# Editing a two-helix minibinder against a MOSC domain-containing protein

A proline in a loop of the target, a MOSC domain-containing protein, lay beneath the first helix of a 64-residue minibinder. Around it were exposed backbone groups, an arginine on another loop and several acidic side chains. All structures and binding effects described here were inferred by computation, and none was measured.

Target sequence: MSMNTGSIVGLFATTVGGVPKPRVESIEVTTLGIRNEIIRDKKHHGGEQKAVCLLADSIIEELQSSGHPIAGGSTGENILLNVSPHLLEQGVQLEFSTVVLEITMPAPPCKTISESFIDGEFNLLSHKKYPGQTRWYARVLTEGTIHQNETVSINSIA

Starting binder sequence: GLTPVEYGTFADQLLMDFRRENQEIIKTPRGKEANKRFFAVYKEAKDSGASPEELIAIVAEAAQ

Predicted complex (target, then binder):
């Protein structure tokens, strides 16, 4: 079985808060989150378990094909990945050139991303309602800067 | 001029704004069919390595 690899479709971060997040060429990743990014929802975001938000690009593409007003960064994710969505699950590690992330939990959607969906149906990204059609939070095992042109290796411990 | 990532952000925003403003039309049978054809063109261009500027043009054409 060969190692699973992927690419970065987009990197997103905002110094002013909110969604959609603009595209950036690089993100500086710390154990507490993306440096200089504004924490908007301290109740549901923050701390080492939710430092970075990930999404598989095919999920955005499927929703776009259905007409949803969704694009990269519009759901608050920091890293949009060209990887099979089934490879993203709790405990999986993502190795970039310098940075290493470990997925901790699904990122529950809330009304702040409702403008990305027809009729505001943000629960289309709910892991509980649609298993695997979700964003993922990750903690940071190795800090550093991720650049747009990097590849990523996806490793499962088990 | 804008950098490639800034053009990419603009293309994303243009697509989102167009769909959000036309949500009721997109939900109709004719709108769904039109969206399917538009997205096929957009995705083909994106998958073929189209620049952000080219993607902006595709979205702008669809918005007319």
């Amino acid at each position: 079985m060969s190692m699973n690899t992927g690419s970065i479709v987009g990197l997103f971060a905002t110094t002013v808060g909110g969604v959609p997040k603009p595209r950036v060429e690089s993100i500086e990743v710390t154990t507490l989150g993306i440096r200089n990014e504004i924490i908007r929802d301290k109740k549901h975001h923050g701390g080492e378990q939710k430092a970075v938000c990930l999404l598989a690009d095919s999920i955005i593409e499927e929703l776009q094909s259905s007409g949803h007003p969704i694009a990269g960064g519009s759901t608050g994710e920091n890293i949009l990945l060209n990887v099979s969505p089934h490879l993203l699950e709790q405990g999986v590690q993502l190795e970039f050139s310098t940075v290493v992330l470990e997925i901790t939990m699904p990122a529950p959607p809330c009304k702040t991303i409702s403008e990305s969906f027809i009729d505001g149906e943000f629960n289309l990204l709910s892991h509980k309602k649609y298993p695997g059609q979700t964003r993922w939070y990750a903690r940071v095992l190795t800090e550093g800067t991720i650049h747009q042109n990097e590849t990523v290796s996806i490793n499962s411990i088990a | 001029g804008l950098t490639p990532v800034e053009y990419g952000t603009f293309a994303d925003q243009l697509l989102m704004d167009f769909r959000r403003e036309n949500q009721e039309i997109i939900k109709t049978p004719r709108g769904k069919e039109a969206n399917k054809r538009f997205f096929a063109v957009y995705k083909e261009a994106k998958d073929s390595g189209a620049s952000p500027e080219e993607l902006i043009a595709i979205v702008a054409e669809a918005a007319q």

The binder's first helix ran from target Arg23, past Pro69, to Ile118 and Asp119. Its second helix faced the target helix bearing Glu61, Gln64 and Ser65. A script chose the edits and applied them to the best design so far, called the reference.

## Trial 1: positions 19, 24 and 26

Arginine 19 to glutamate, glutamate 24 to aspartate and isoleucine 26 to leucine, placed together in the first helix, seemed highly unfavorable to predicted binding. In the reference, binder Arg19 hydrogen-bonded to the backbone of target Gln64 and His68, binder Ile26 touched target Gly67, and binder Glu24 sat near the like charge of target Asp119.

The variant could not be placed reliably. A carboxylate facing backbone carbonyls was a plausible cause, though not an isolated one. The starting design remained the reference.

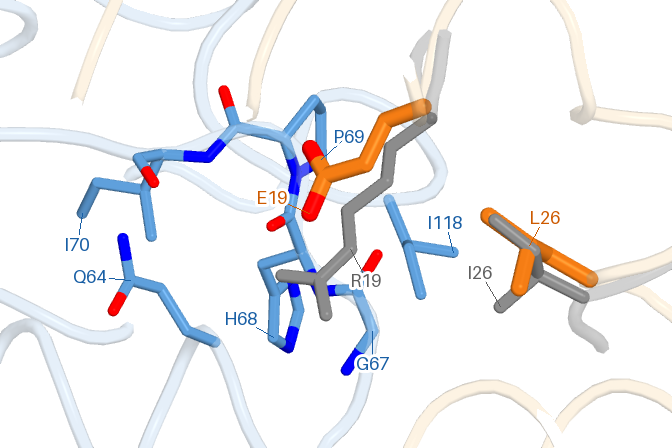
Arginine 19 to glutamate and isoleucine 26 to leucine, laid onto the earlier pose, with old side chains gray, new ones orange and target residues including Gln64, Gly67 and His68 blue. In every panel, a dashed line is a polar contact in that particular model; the text counts only contacts that most of the models share.

## Trial 2: positions 16 and 23

Basically, methionine 16 to arginine with glutamine 23 to arginine pushed predicted binding upward. Binder Met16 had rested against target Pro20, Pro69, Ile70, Ala71 and Ser74. Arg16 stayed against Pro69 and added hydrogen bonds to its backbone and to target Ser116. Binder Gln23 had contacted target Ile118 and Asp119, whereas its replacement found no lasting partner.

Elsewhere, binder Leu15 settled against target Gln64, and binder Thr9 left target Pro22 and Arg23. The new hydrogen bonds may have helped, but neither edit was tested alone. Both were carried forward.

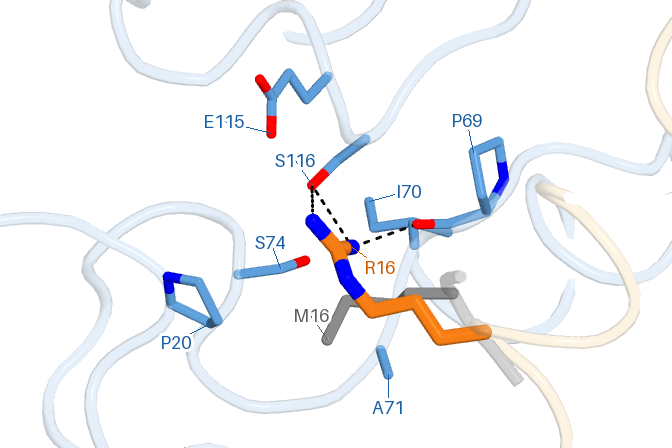
Methionine 16 to arginine beside target Pro69, Ile70, Ala71 and Ser116.

## Trial 3: positions 15, 16 and 20

The variant with leucine 15 to phenylalanine, arginine 16 to alanine and arginine 20 to leucine was computed as likely looser than the reference. Binder Phe15 met target Gln64 as leucine had. Binder Ala16 and Leu20 only grazed target Pro69, giving up the hydrogen bonds of Arg16 and the salt bridge from Arg20 to target Glu115. The shorter, nonpolar side chains probably lacked the reach and polarity these loops favored. The edits were dropped.

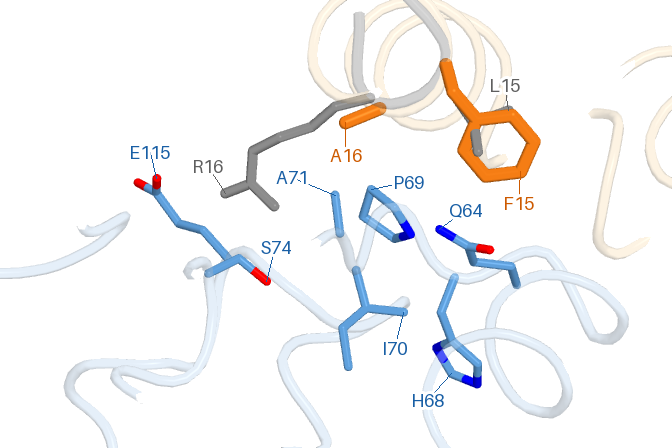
Arginine 16 to alanine and leucine 15 to phenylalanine near target Gln64, Pro69 and Ala71.

## Trial 4: positions 27 and 43

For lysine 27 to glutamate with lysine 43 to glutamate, the direction of predicted binding was steeply downward. Binder Lys27, on the first helix, had formed a salt bridge with target Asp119, and binder Lys43, on the second, had paired with target Glu61. No dependable complex emerged after the edits, presumably because attraction had turned into repulsion. The reference stood.

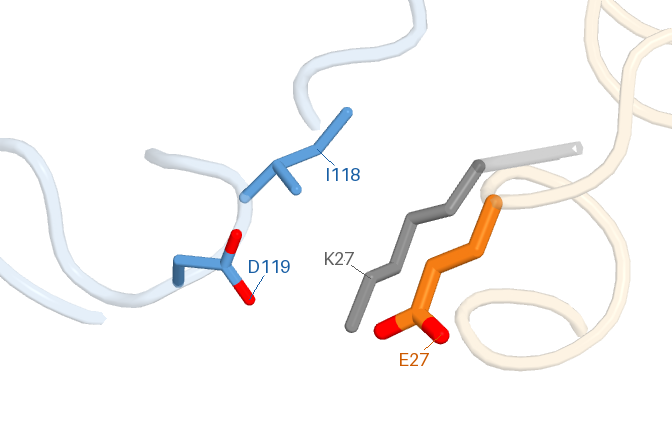
Lysine 27 to glutamate beside target Ile118 and Asp119.

## Trial 5: positions 27 and 35

The variant carrying lysine 27 to tryptophan and asparagine 35 to histidine was predicted to associate far less readily than the reference. Binder Lys27 had lain along target Ile118 while pairing with Asp119, and binder Asn35 had hydrogen-bonded to the backbone of target Ser65. The variant's placement was too uncertain to read new contacts. Either the lost charge or the bulk of the rings could have been responsible, and neither edit was kept.

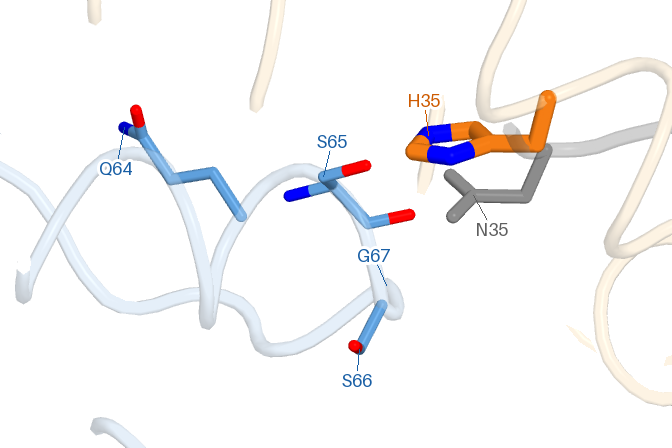
Asparagine 35 to histidine near target Gln64, Ser65, Ser66 and Gly67.

## Trial 6: positions 16, 19 and 35

Bearing arginine 16 to histidine, arginine 19 to threonine and asparagine 35 to aspartate, the binder was expected to bind much less strongly. Each original side chain had hydrogen-bonded to the target backbone between Gln64 and Pro69. Histidine and threonine are shorter than arginine, and aspartate cannot ordinarily donate a hydrogen bond, which may explain why no trustworthy arrangement was found. The reference was unchanged.

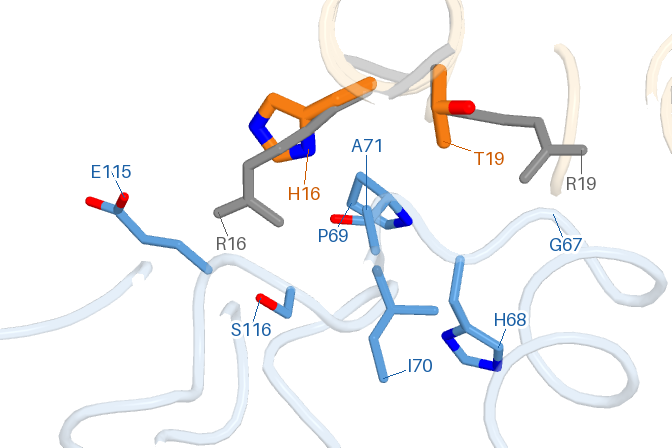
Arginine 16 to histidine and arginine 19 to threonine, overlaid on the earlier pose near target His68, Pro69 and Ser116.

## Trial 7: positions 19, 27 and 35

Arginine 19 to lysine, lysine 27 to glutamate and asparagine 35 to aspartate seemed strongly unfavorable to modelled binding. The variant had no well-defined position on the target. Binder Lys19 retained the charge but lacked the branched guanidinium that suited the backbone of target Gln64 and His68. The new acids stood where the reference had engaged target Asp119 and the Ser65 backbone, both probably poor partners for a carboxylate. All were discarded.

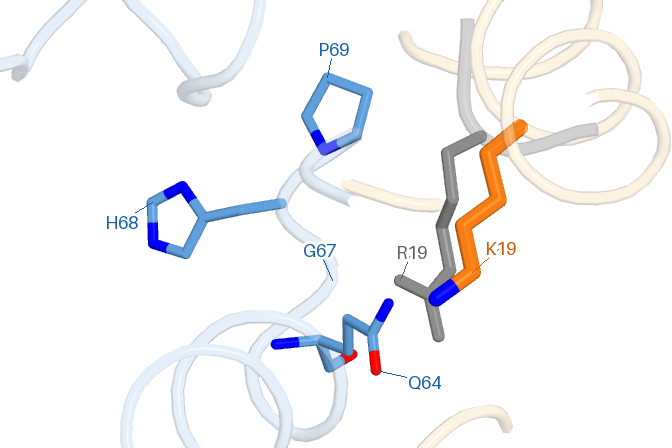
Arginine 19 to lysine, overlaid on the earlier pose beside target Gln64, Gly67, His68 and Pro69.

## Trial 8: positions 8 and 19

Glycine 8 to glutamate with arginine 19 to leucine pushed predicted binding basically nowhere. Binder Glu8 formed a salt bridge with target Arg23, which glycine had hardly reached. Binder Leu19 gave up arginine's backbone hydrogen bonds but fitted against target Gln64, Gly67, His68 and Pro69.

Binder Asn35 gained a hydrogen bond to the target Gln64 backbone, while binder Leu15 and Lys27 lost packing. Gains and losses may have cancelled, but the modelled complex evidently held without arginine at position 19. The reference was retained.

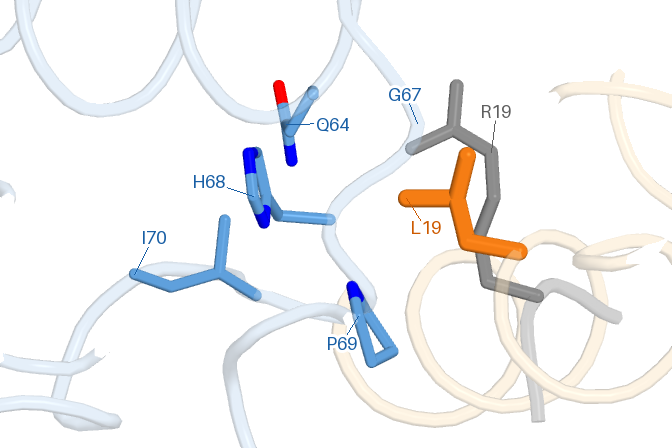
Arginine 19 to leucine among target Gln64, Gly67, His68 and Pro69.

## Trial 9: position 39

The phenylalanine 39 to asparagine variant was computed as likely far looser than the reference. Binder Phe39, on the second helix, had covered target Glu61, Gln64 and Ser65, and without it no reliable complex formed. This single edit suggested that a broad nonpolar ring mattered even against polar residues, whose carbon atoms still offer a surface for packing. Phe39 stayed.

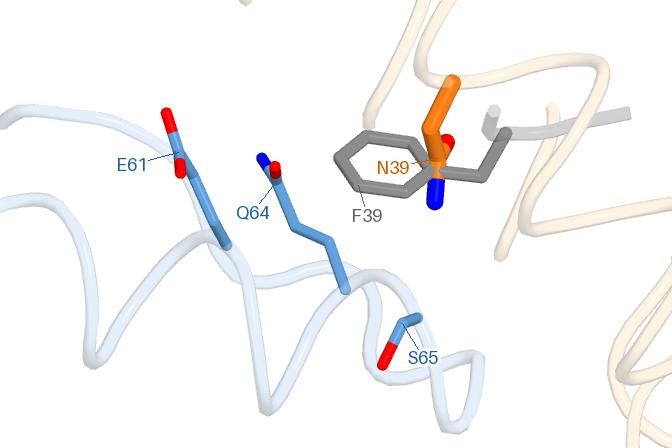
Phenylalanine 39 to asparagine facing target Glu61, Gln64 and Ser65.

## Trial 10: position 4

For proline 4 to arginine, the direction of predicted binding was upward. Binder Pro4, at the start of the first helix, had made no consistent contact. Arg4 lay against target Gln148 and hydrogen-bonded to its side chain and to the backbone of target Ile8 and Gln148. A long side chain rich in donors apparently extended the interface into an unused patch. This variant became the reference.

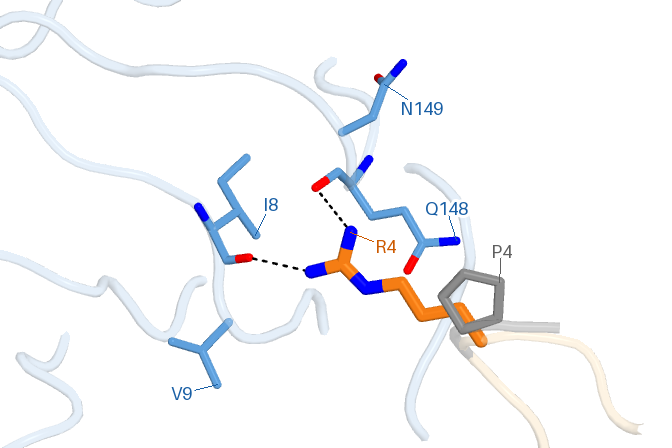
Proline 4 to arginine near target Ile8, Val9, Gln148 and Asn149.

## Trial 11: positions 19, 21 and 46

The variant carrying arginine 19 to leucine, glutamate 21 to glutamine and lysine 46 to arginine was predicted to associate far more readily than the reference. Binder Leu19 again kept the packing around target Gly67 without arginine's hydrogen bonds, and binder Asn35 again reached the target Gln64 backbone. Binder Arg46 formed a salt bridge with target Glu61, whereas Lys46 had no stable partner in the reference. Position 21 stayed out of steady contact, though removing an acid might have suited this acidic site.

Binder Arg16 gained packing on target Ile70 but lost its hydrogen bond to Pro69, and binder Arg20 let go of target Pro69 and Glu115. Since Leu19 had also appeared in the neutral trial 8, and no edit was isolated, the credit went to the set. All three were carried forward.

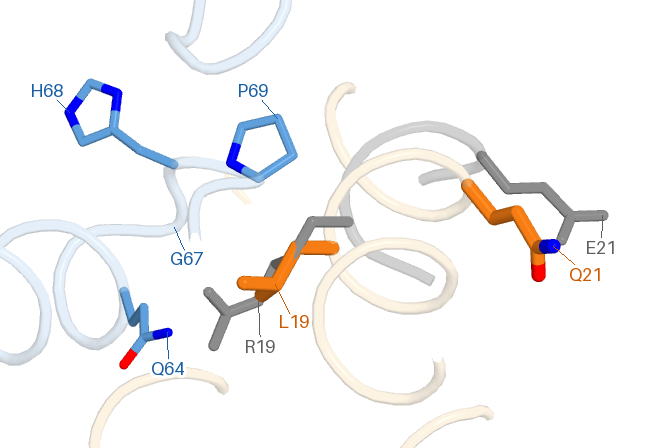
Arginine 19 to leucine and glutamate 21 to glutamine, with target Gln64, Gly67, His68 and Pro69.

## Trial 12: position 16

Bearing arginine 16 to valine, the binder was expected to bind much less strongly. Binder Val16 still touched target Pro69 and Ile70 but no longer Ala71. Farther away, binder Arg4 lost its hydrogen bonds to target Ile8 and Gln148, while binder Thr9 returned to target Pro22 and Arg23. The short, branched side chain may have let the first helix settle differently. Arg16 was kept.

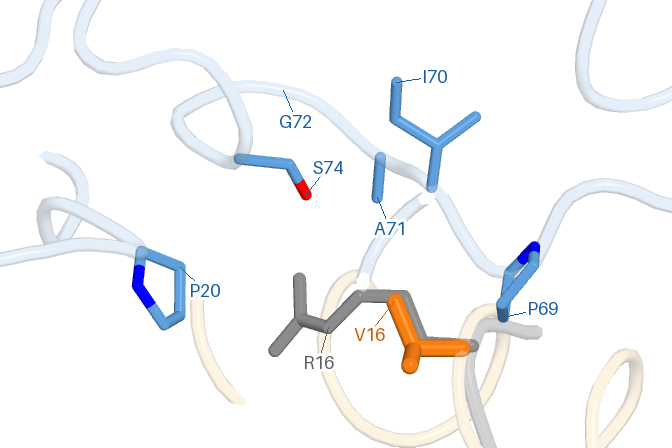
Arginine 16 to valine beside target Pro69, Ile70 and Ala71.

## Trial 13: positions 12 and 36

Aspartate 12 to asparagine and lysine 36 to arginine, placed in the reference, seemed very unfavorable to predicted binding. Binder Asn12 remained against target Ala71 but exchanged the salt bridge with target Arg23 for a hydrogen bond to the Gly72 backbone. Binder position 36 only brushed target Ser65 in either form, and binder Arg4 again lost hydrogen bonds. The missing charge pair was the likelier cause, although it was not tested separately. Neither edit was adopted.

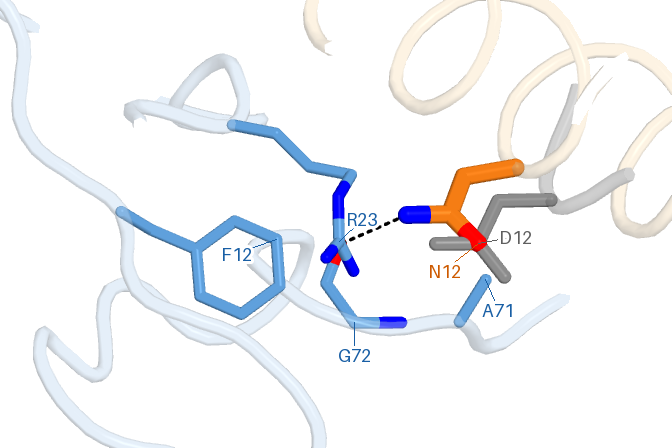
Aspartate 12 to asparagine near target Arg23, Ala71 and Gly72.

## Trial 14: positions 27 and 35

Basically, lysine 27 to arginine with asparagine 35 to lysine pushed computed binding sharply downward. Despite keeping the charge, binder Arg27 held neither target Ile118 nor Asp119. Binder Lys35 bonded to the backbone of target Ser65 but not Gln64. Binder Arg4 lost hydrogen bonds and Thr9 regained contact, as in the previous two trials, suggesting a similar shift of the helix. The reference stood.

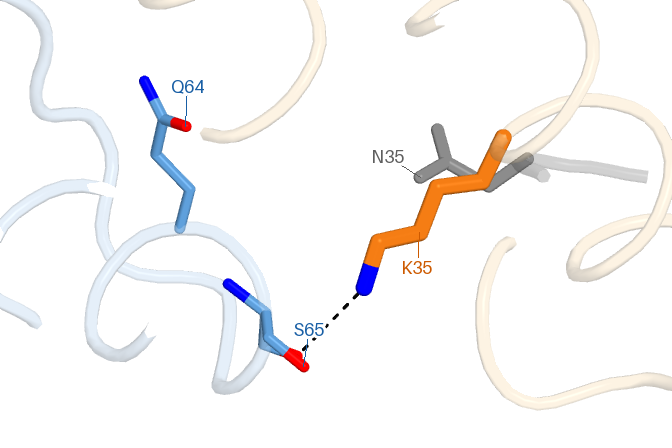
Asparagine 35 to lysine beside target Gln64 and Ser65, with the old binder laid onto the new pose.

## Trial 15: position 43

The lysine 43 to glutamine variant was computed as likely on par with the reference. Binder Gln43 only skimmed target Glu61 and Gln64, and the salt bridges to Glu61 from binder positions 43 and 46 disappeared. Binder Arg46 now lay near target Arg23, while binder Asp47 no longer sat near the like charge of Glu61. That relief may have compensated, but the contacts did not fully explain the result. Lys43 remained.

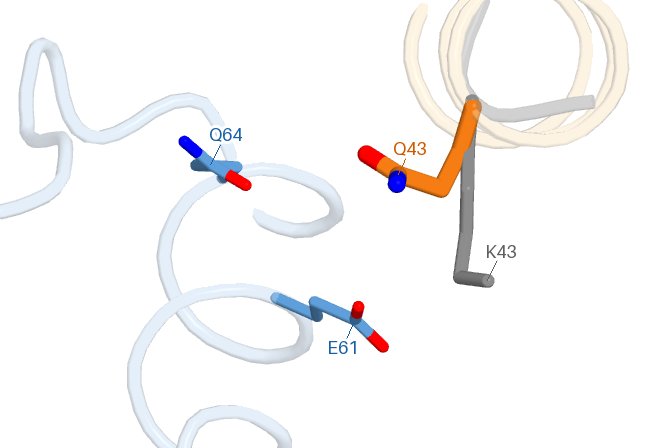
Lysine 43 to glutamine facing target Glu61 and Gln64.

## Trial 16: positions 5, 8 and 12

For valine 5 to alanine, glycine 8 to aspartate and aspartate 12 to phenylalanine, the direction of predicted binding was steeply downward. Binder Val5 had rested on target Arg23, Val24 and Glu25, and binder Asp12 had paired with that arginine. No credible pose was obtained. Reduced packing and a bulky ring in place of the salt bridge could both have contributed, and the new acid at position 8 did not rescue them. The edits were dropped.

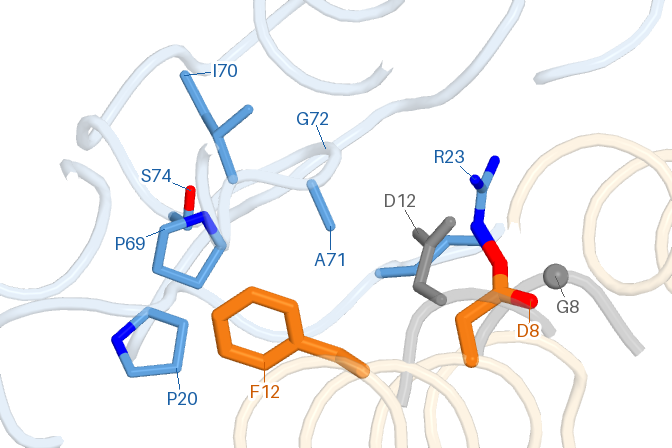
Aspartate 12 to phenylalanine and glycine 8 to aspartate near target Arg23, Ala71 and Gly72.

## The resulting design

The best design came from trial 11 and was predicted to bind far better than the start. It carried proline 4 to arginine, methionine 16 to arginine, arginine 19 to leucine, glutamate 21 to glutamine, glutamine 23 to arginine and lysine 46 to arginine. Its interface was modelled with confidence.

Final binder sequence: GLTRVEYGTFADQLLRDFLRQNREIIKTPRGKEANKRFFAVYKEARDSGASPEELIAIVAEAAQ

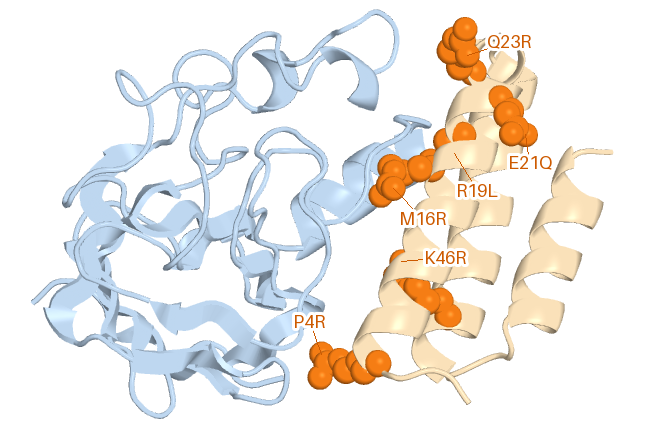
The whole final complex, with the target pale blue, the binder pale orange and side chains that differ from the start as orange spheres.

## What the predictions favored

On the binder's first helix, the predictions favored arginine at position 4, hydrogen-bonding around target Ile8, Gln148 and Asn149, and arginine at position 16, lying along target Pro69 to Ala71. On the second, they favored phenylalanine at position 39 against the target helix. Single edits supported each of these choices.

Grouped edits gave less direct support to binder Val5 and an acidic Asp12 at target Arg23, binder Lys27 at target Ile118 and Asp119, and the amide of binder Asn35 at the target Gln64 and Ser65 backbone. Binder position 19 accepted arginine or leucine, with leucine in the best design. Basic residues at binder positions 43 and 46 paired with target Glu61, although those salt bridges appeared dispensable.

The predictions disfavored short side chains at binder position 16, a small polar one at 39, and combinations that removed the acid at 12 or put acids at 19, 27 or 35. Even conservative edits called for a check of the whole interface, because several variants with weaker predicted binding had also lost the distant hydrogen bonds of binder Arg4.